A proline near the start of a short helix sits at the heart of the binding site on the lipoprotein SmpA/OmlA domain-containing protein from the Telluria group. Small nonpolar side chains lie around it, with acidic ones close by. The binder is a nanobody (VHH). Every binding effect described here, like every structure, is predicted by computation rather than measured.

Target sequence: MMRKLTAILLAGALLTACGMPQIHHTQLTALDKGLAPPDVVARLKLEPSVIHNAQADGRTFEFYQYRMNNGMQTDQYLIVFEGAKLVYWGYLDELRKHPDKALAAAAGQVASAVLAVR

Starting nanobody: QVQLQESGGGLVQAGGSLRLSCAASGSIAGFQFMTWYRQAPGKQREWVATMRRNGKTLYASSVEGRFTLSRDNAKNTVYLQMNSLKPEDTAVYYCNLYKRGEQYWGQGTQVTVSS

Predicted starting complex, target first:
């Protein structure tokens, strides 16, 4: 029997109206490849601002977009799923240069939409 | 706070169907994610399916095409229709609702699929 006491999230109880929602770069250490989308959202404690989908080379990718605070500045950040499993995360320009050609192509397809989000 | 109760589990022959229900004690209309997980004895909890608030659904590859997630906001209930069941679908199934950083869990319902 699962005995998880995860019914209460401290982050949820602490969420007050404190301005523009963003994730911090230190939260990335909570991610593991293979996580399903709700598990990623639960670990980041924030839902994405925009979700994009793209298909390249017969493969389907879903991009969760966040504002990312890297300790110096805030910019748009992408969490990438394939087959509902977390496969990568990074900034748009890093994804467009990714060695996986299908992923890079999919990132290129969503680039205009990503850049339009402020 | 919202309480969840799963029901609809049981013993079924391979190839059969079951419909699981997750009844919430309050409105489900505001939840961002409505998710089913499952856990077989001795294994880690496995994500099964998720519905977003806008109604879009995602499925684990192992169940896609066989399971269908739906909801009834008037009854504050989320459903998992499970068709073409296989012995490997045997597990305790858990409902999870997510809103504003908080998760709500049911206590689970057992599904056993015999060959």
């Amino acid at each position: 029997m699962m005995r998880k006491l995860t019914a209460i999230l401290l982050a949820g109880a602490l969420l007050t109206a404190c301005g523009m929602p963003q994730i911090h770069h230190t939260q990335l250490t909570a991610l593991d490849k293979g996580l399903a989308p709700p598990d990623v959202v639960a670990r980041l404690k924030l839902e994405p601002s925009v979700i994009h989908n793209a298909q390249a080379d017969g493969r389907t990718f879903e991009f969760y977009q966040y504002r990312m605070n890297n300790g110096m500045q805030t910019d748009q950040y992408l969490i990438v799923f394939e087959g509902a499993k977390l496969v990568y995360w990074g900034y748009l320009d890093e994804l467009r240069k990714h060695p996986d050609k299908a992923l890079a192509a999919a990132a290129g397809q969503v680039a205009s939409a990503v850049l339009a989000v402020r | 706070q919202v309480q969840l109760q799963e029901s609809g589990g049981g013993l079924v022959q391979a190839g059969g169907s079951l419909r699981l229900s997750c009844a919430a004690s309050g409105s489900i209309a505001g939840f961002q994610f409505m998710t089913w997980y499952r856990q077989a004895p001795g294994k880690q909890r496995e994500w099964v399916a998720t519905m977003r608030r806008n109604g879009k659904t995602l499925y684990a590859s192992s169940v896609e095409g066989r399971f269908t997630l739906s909801r009834d906001n008037a009854k504050n209930t989320v459903y998992l229709q499970m068709n073409s069941l296989k012995p490997e679908d045997t597990a305790v199934y858990y409902c999870n609702l997510y809103k504003r950083g908080e998760q709500y869990w049911g206590q689970g319902t057992q599904v056993t699929v015999s060959s």

Both chains are numbered sequentially, with no antibody scheme. The proline is target P38, which lies against binder T50 and W47, and W47 also reaches target A36 and A84. Along the same helix, binder L58 meets target P37, binder Y37 hydrogen-bonds to target D39, and binder F33 and Y98 cover target V41, with Y98 extending to A42. Beyond the helix, binder Q32 hydrogen-bonds to target E47, and binder R52 rests on target I51.

All substitutions are in the nanobody. Each design is made from, and compared with, the baseline: the best design so far, initially the starting nanobody.

## Design 1: Q103K

Q103K ranks far lower than the baseline. The CDR3 glutamine only grazes target A42, yet with lysine there the nanobody has no reliable predicted placement. So light a contact does not explain so large a drop.

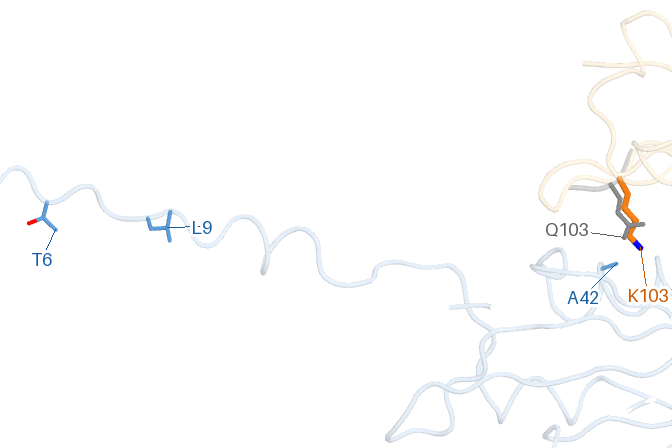
Q103K near target T6, L9 and A42, with the old side chain in gray, the new one in orange and target residues in blue. Here and below, any dashes link polar atoms that lie close in one sampled model; a bond that most other predictions lack is treated as absent in the text.

## Design 2: T50Y

With T50Y, the design ranks far lower. Threonine in CDR2 sits directly against target P38, and the tyrosine variant yields no dependable complex. A phenol ring is probably too bulky for a position pressed so close to a rigid proline.

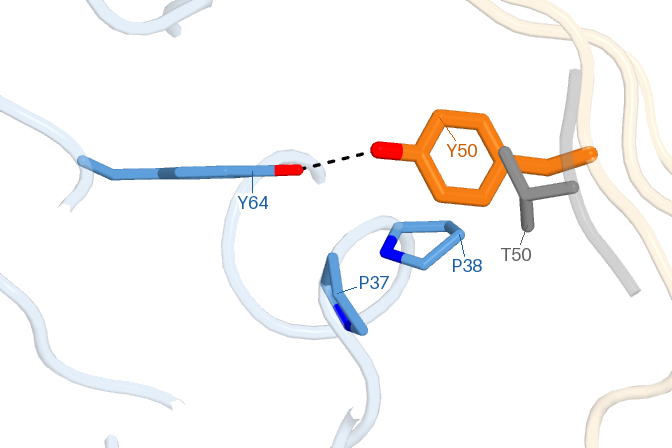
T50Y with target P37, P38 and Y64.

## Design 3: L58S

The CDR2 substitution L58S ranks far lower. Leucine leans on target P37, whereas with serine the binding mode becomes uncertain. A short, polar side chain likely offers too little nonpolar surface to this edge of the site.

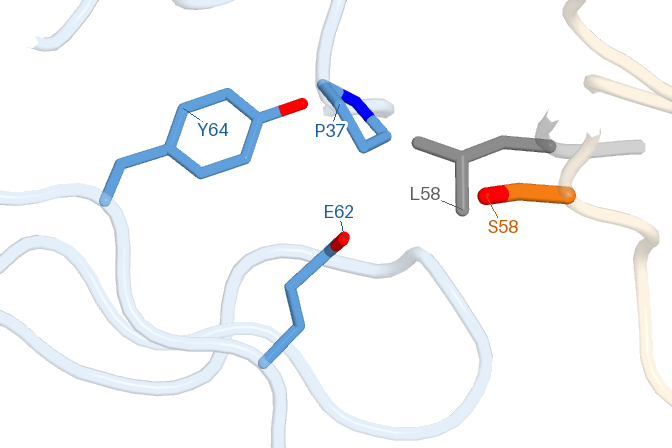
L58S beside target P37, E62 and Y64.

## Design 4: T50F

T50F ranks far lower than the baseline. The fit of threonine against target P38 again gives way to an unsettled complex. Since phenylalanine lacks the hydroxyl of tyrosine and fares similarly, the size of the ring is the likelier problem.

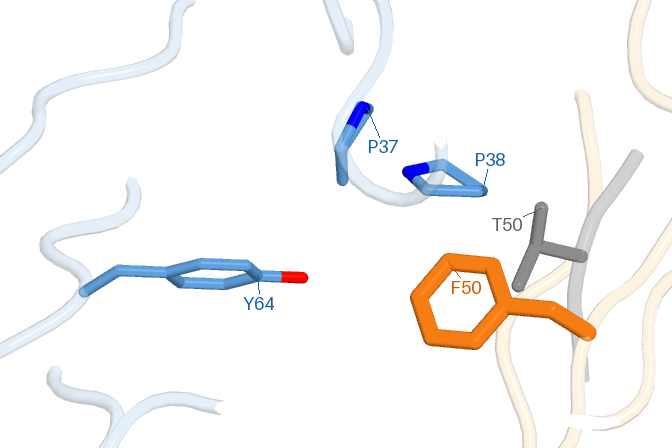
T50F with target P37, P38 and Y64.

## Design 5: R100W

Introducing R100W in CDR3 gives a design that ranks far lower. The arginine has no persistent contact with the target, but the tryptophan variant cannot be placed with confidence. The contacts give no reason for this, though a large aromatic group might alter the shape of the loop.

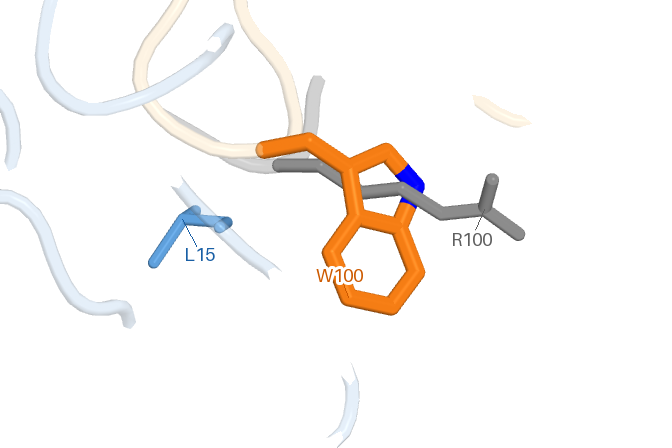
R100W near target L15, with the variant laid onto the earlier design's pose.

## Design 6: L58G+Y98L+G101K

Together, L58G+Y98L+G101K rank far lower. In the baseline, binder L58 touches target P37 and binder Y98 covers target V41 and A42, while G101 in CDR3 makes no lasting contact. No trustworthy arrangement emerges for the variant. Removing the side chain at position 58 is a plausible cause, given L58S, but the three effects cannot be separated here.

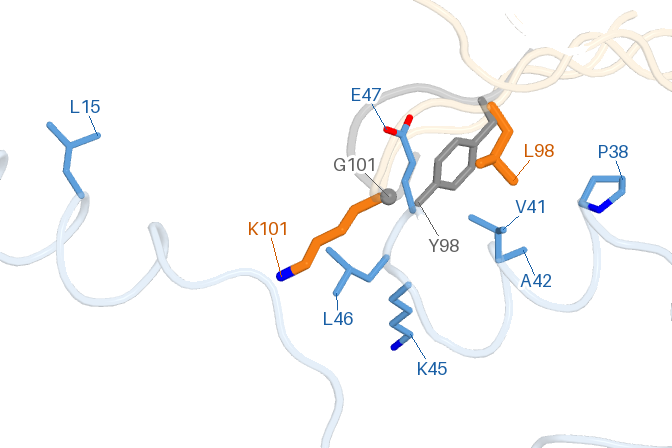
Y98L and G101K with target residues including P38, V41, A42 and E47.

## Design 7: Q103E

Q103E ranks lower, so the starting nanobody remains the baseline. Glutamate sits more firmly on target A42 than glutamine does, the nanobody shifts, and binder K56 gains a salt bridge to target E62. These added contacts do not account for the decline. As lysine also ranks lower here, a neutral side chain may better suit the methyl group of A42.

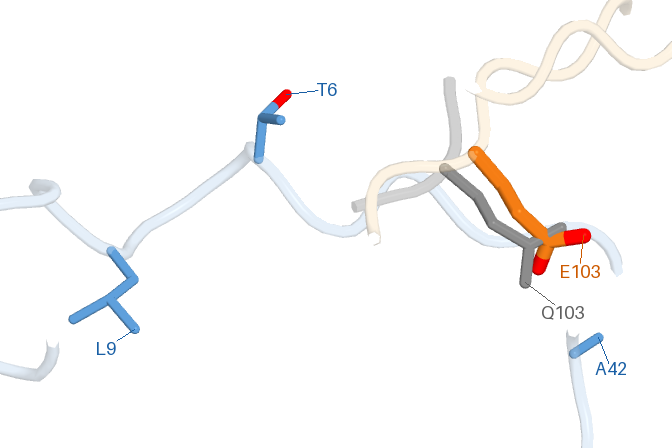
Q103E near target T6, L9 and A42.

## Design 8: R52K+L58F+E102P

The combination R52K+L58F+E102P ranks far lower. Beforehand, R52 and L58 in CDR2 lie against target I51 and P37, respectively, and E102 in CDR3 has no stable target partner. Afterwards, the complex is too uncertain to read. The shorter reach of lysine, the bulk of phenylalanine or the backbone restraint of proline could each contribute.

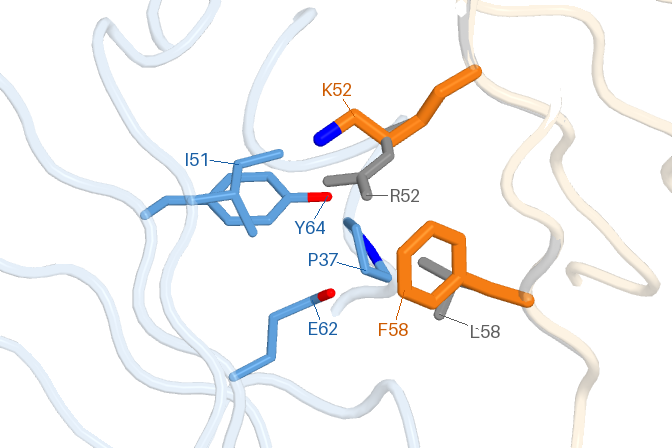
L58F and R52K with target P37, I51, E62 and Y64, the variant being laid onto the earlier design's pose.

## Design 9: Y98L

Y98L ranks higher and becomes the baseline. Leucine in CDR3 covers target V41 and A42, as tyrosine does, but the nanobody settles into a shifted position. A compact aliphatic side chain probably fits these small nonpolar helix residues better than a phenol ring. The same substitution is part of design 6, which shows how a combination can hide a useful change.

In the new baseline, binder R52 and K56 both form salt bridges with target E62. Binder F33 reaches target Y64, and binder Q103 rests on target A42.

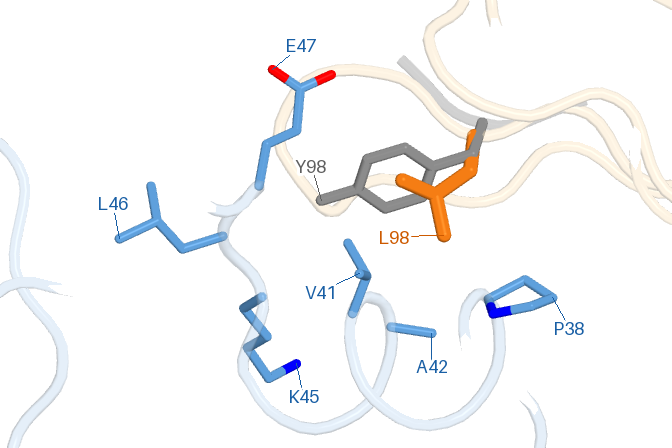
Y98L among target P38, V41, A42, K45, L46 and E47.

## Design 10: L98R

L98R ranks far lower than the new baseline. Arginine keeps the contact with target V41 and lies along target E47, forming a salt bridge, but both it and binder Q103 lose contact with target A42. An ion pair apparently cannot make up for nonpolar coverage of the helix.

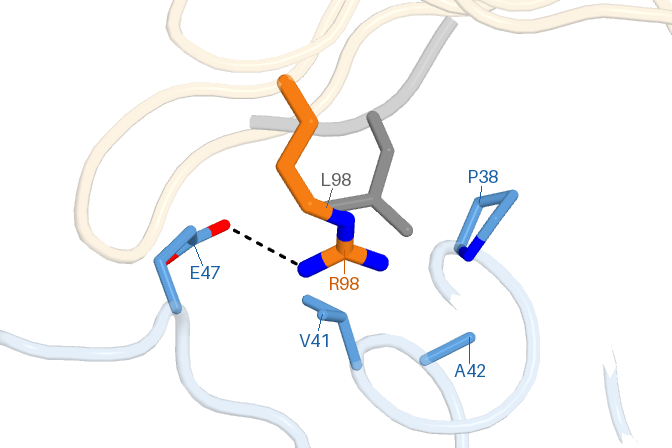
L98R with target P38, V41, A42 and E47.

## Design 11: R52P+L98K+R100D

With R52P+L98K+R100D, the design ranks far lower. In the baseline, binder R52 engages target I51 and E62, binder L98 covers target V41 and A42, and binder R100 brushes target K45 and E47. The variant has no well-defined binding mode. Proline cannot supply the salt bridge, and lysine brings charge to a nonpolar patch, so either could be responsible, although neither is isolated.

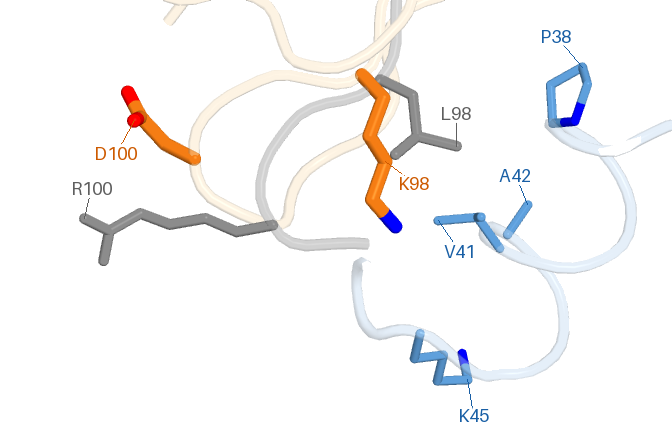
L98K and R100D near target P38, V41, A42 and K45, with the variant laid onto the earlier design's pose.

## Design 12: L58I

L58I ranks lower. In this baseline, leucine only skims target P37 and E62. Isoleucine makes fuller contact with P37, and binder F33 picks up target P38. The extra packing leaves the decline unexplained, though branching close to the backbone may be awkward at this position.

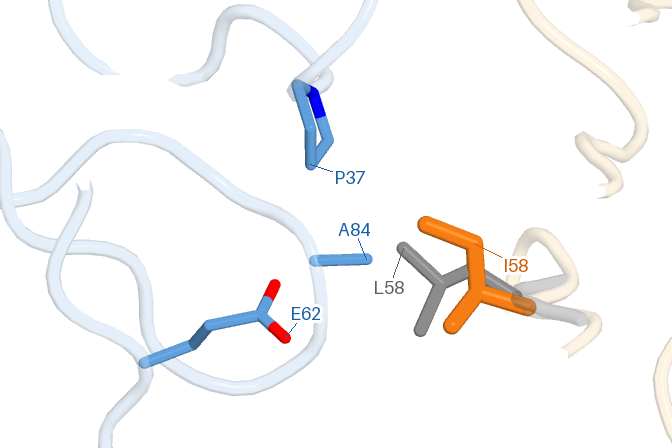
L58I beside target P37, E62 and A84.

## Design 13: T50K

The T50K design ranks far lower. Threonine still abuts target P38 in the baseline, and lysine leaves the nanobody without a credible placement. Tyrosine, phenylalanine and lysine differ in chemistry but are all larger than threonine, which suggests that space over the proline is tight.

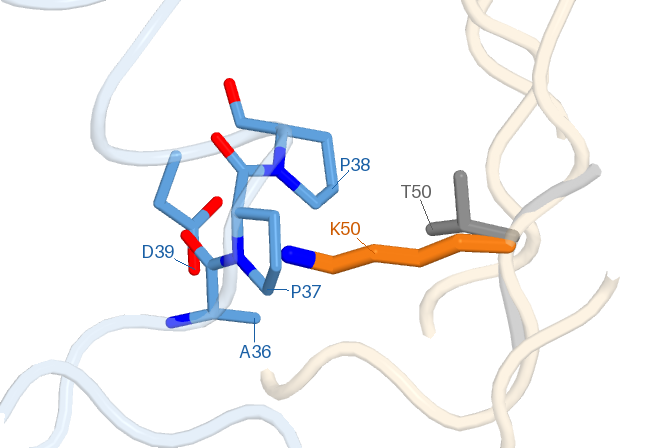
T50K near target A36, P37, P38 and D39, with the variant laid onto the earlier design's pose.

## Design 14: K56Y

K56Y ranks about level with the baseline and is not carried forward. The salt bridge from this CDR2 lysine to target E62 is replaced by a glancing tyrosine contact. That ion pair seems to contribute little, perhaps because binder R52 also pairs with E62.

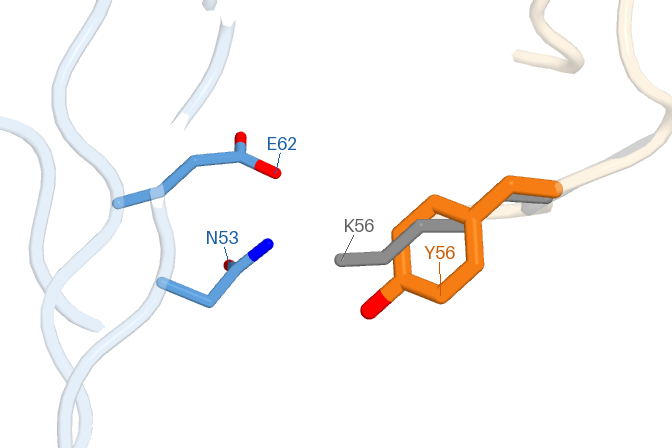
K56Y with target N53 and E62.

## Design 15: F33Y+L58I+R100E

F33Y+L58I+R100E ranks lower. In CDR1, phenylalanine lies against target V41 and Y64, while tyrosine covers P38 and V41 and hydrogen-bonds to Y64. Binder I58 settles on target P37, and E100 gives up the faint contacts of arginine with target K45 and E47. Elsewhere, binder R53 gains a salt bridge to target E47, and binder W47 comes off target P38. L58I ranks lower by itself, so the result says little about the other two substitutions.

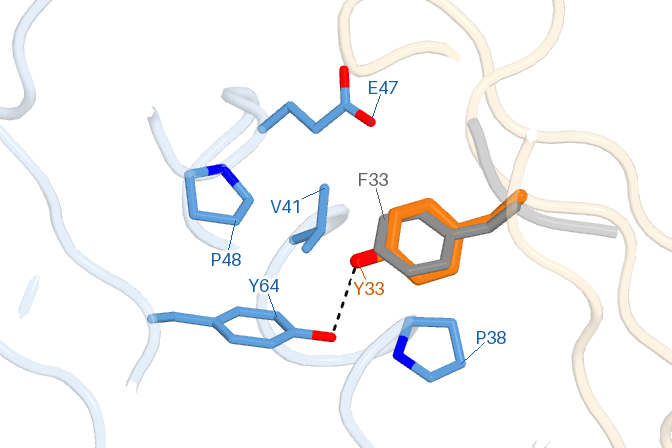
F33Y among target P38, V41, E47, P48 and Y64.

## Design 16: L98Y+R100G+Q103E

The CDR3 combination L98Y+R100G+Q103E ranks far lower. In the baseline, binder L98 covers target V41 and shares A42 with binder Q103, while R100 lightly touches target K45 and E47. The variant's position on the target is unresolved. Undoing Y98L and adding Q103E both go against earlier single results, and glycine may loosen the loop, but the share of each is unknown.

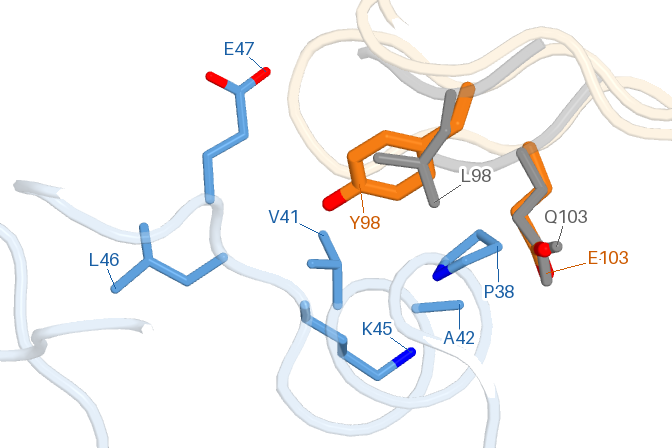
L98Y and Q103E with target residues including P38, V41, A42 and K45.

## Design 17: Q32L

Q32L ranks higher and joins Y98L in the baseline. By this stage the CDR1 glutamine lies against target E47 without its original hydrogen bond, and leucine keeps that packing. Binder F33 spreads onto target P37 and P38, binder R53 forms a salt bridge with target E47, and binder W47 loses contact with P38. Leucine may suit the methylene groups of E47 while leaving its carboxylate free for arginine. The benefit could also come from the wider reach of F33.

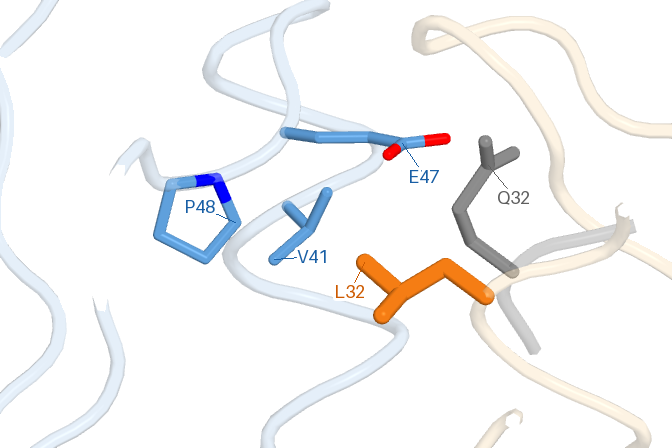
Q32L beside target V41, E47 and P48.

## Design 18: T57I+L58F+R100D

Together, T57I+L58F+R100D rank higher, and all three are carried forward. Binder position 57 makes no sustained target contact as either threonine or isoleucine. Binder L58 now rests on target A84, and phenylalanine extends that contact to G83, plausibly because a flat ring lies well on a loop with so little side-chain bulk. Binder R52 also gains a hydrogen bond to target Y64.

Binder D100 keeps the backbone hydrogen bond that R100 makes with target E47, although it brings two negative charges close together. No single substitution can take the credit. L58F and R100D each appear in an earlier combination that ranks far lower, so the accompanying residues and the pose probably matter.

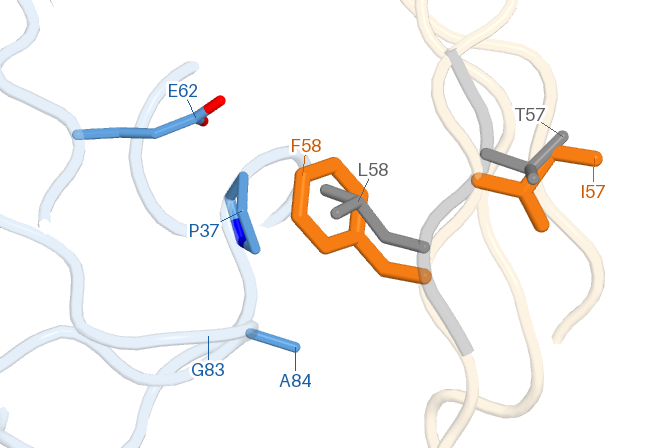
L58F and T57I with target P37, E62, G83 and A84.

## Design 19: D100N

D100N ranks about the same, and the baseline keeps aspartate. Asparagine preserves the backbone hydrogen bond to target E47 and removes the neighbouring like charge. That repulsion therefore appears to cost little.

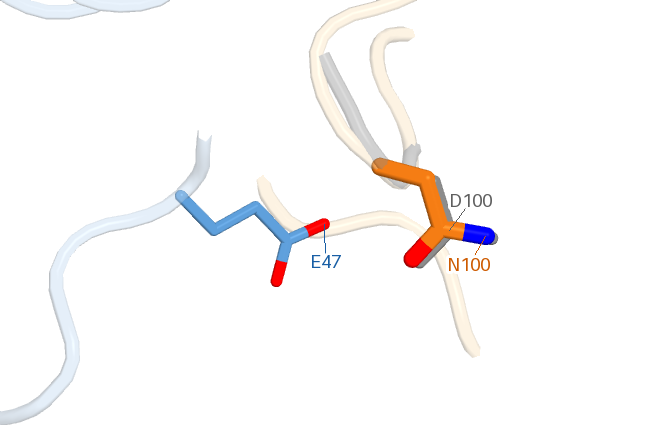
D100N beside target E47, with the old binder laid onto the new pose.

## The resulting nanobody

Design 18 is the best overall. It carries Q32L+T57I+L58F+Y98L+R100D, ranks far higher than the starting nanobody and has a confidently predicted interface.

Final sequence: QVQLQESGGGLVQAGGSLRLSCAASGSIAGFLFMTWYRQAPGKQREWVATMRRNGKIFYASSVEGRFTLSRDNAKNTVYLQMNSLKPEDTAVYYCNLLKDGEQYWGQGTQVTVSS

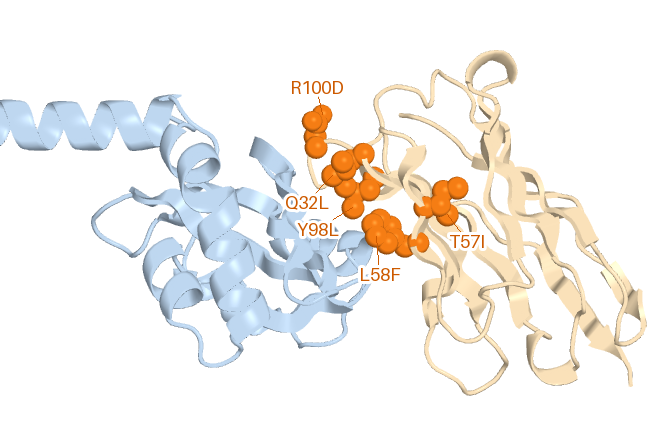
The whole final complex, with the target in pale blue, the binder in pale orange and the side chains that differ from the start as orange spheres.

## What the target wants from a binder

The predictions favor close, mostly nonpolar coverage of the target helix from P37 to A42. On the binder, this means a small threonine at 50 over target P38, leucine at 98 on V41 and A42, and neutral glutamine at 103 beside A42. The ring of binder F33 spans target P37, P38, V41 and Y64. Framework Y37 hydrogen-bonds to target D39 and framework W47 covers target A36 and A84, though neither is tested by substitution.

Around the helix, the predictions favor leucine at binder position 32 against target E47. Phenylalanine at 58 fits target G83 and A84, with support only from a combination. Binder R52 and R53 complement target E62 and E47, respectively, whereas the salt bridge from binder K56 appears dispensable. Binder position 100 makes a backbone hydrogen bond with target E47 and accepts aspartate or asparagine about equally.

The binder choices to avoid, on these predictions, are large side chains at 50, positive charge at 98, lysine or glutamate at 103, serine or isoleucine at 58, and tryptophan at 100. A new salt bridge is not enough to raise a design's rank, especially when it comes at the expense of packing on the helix.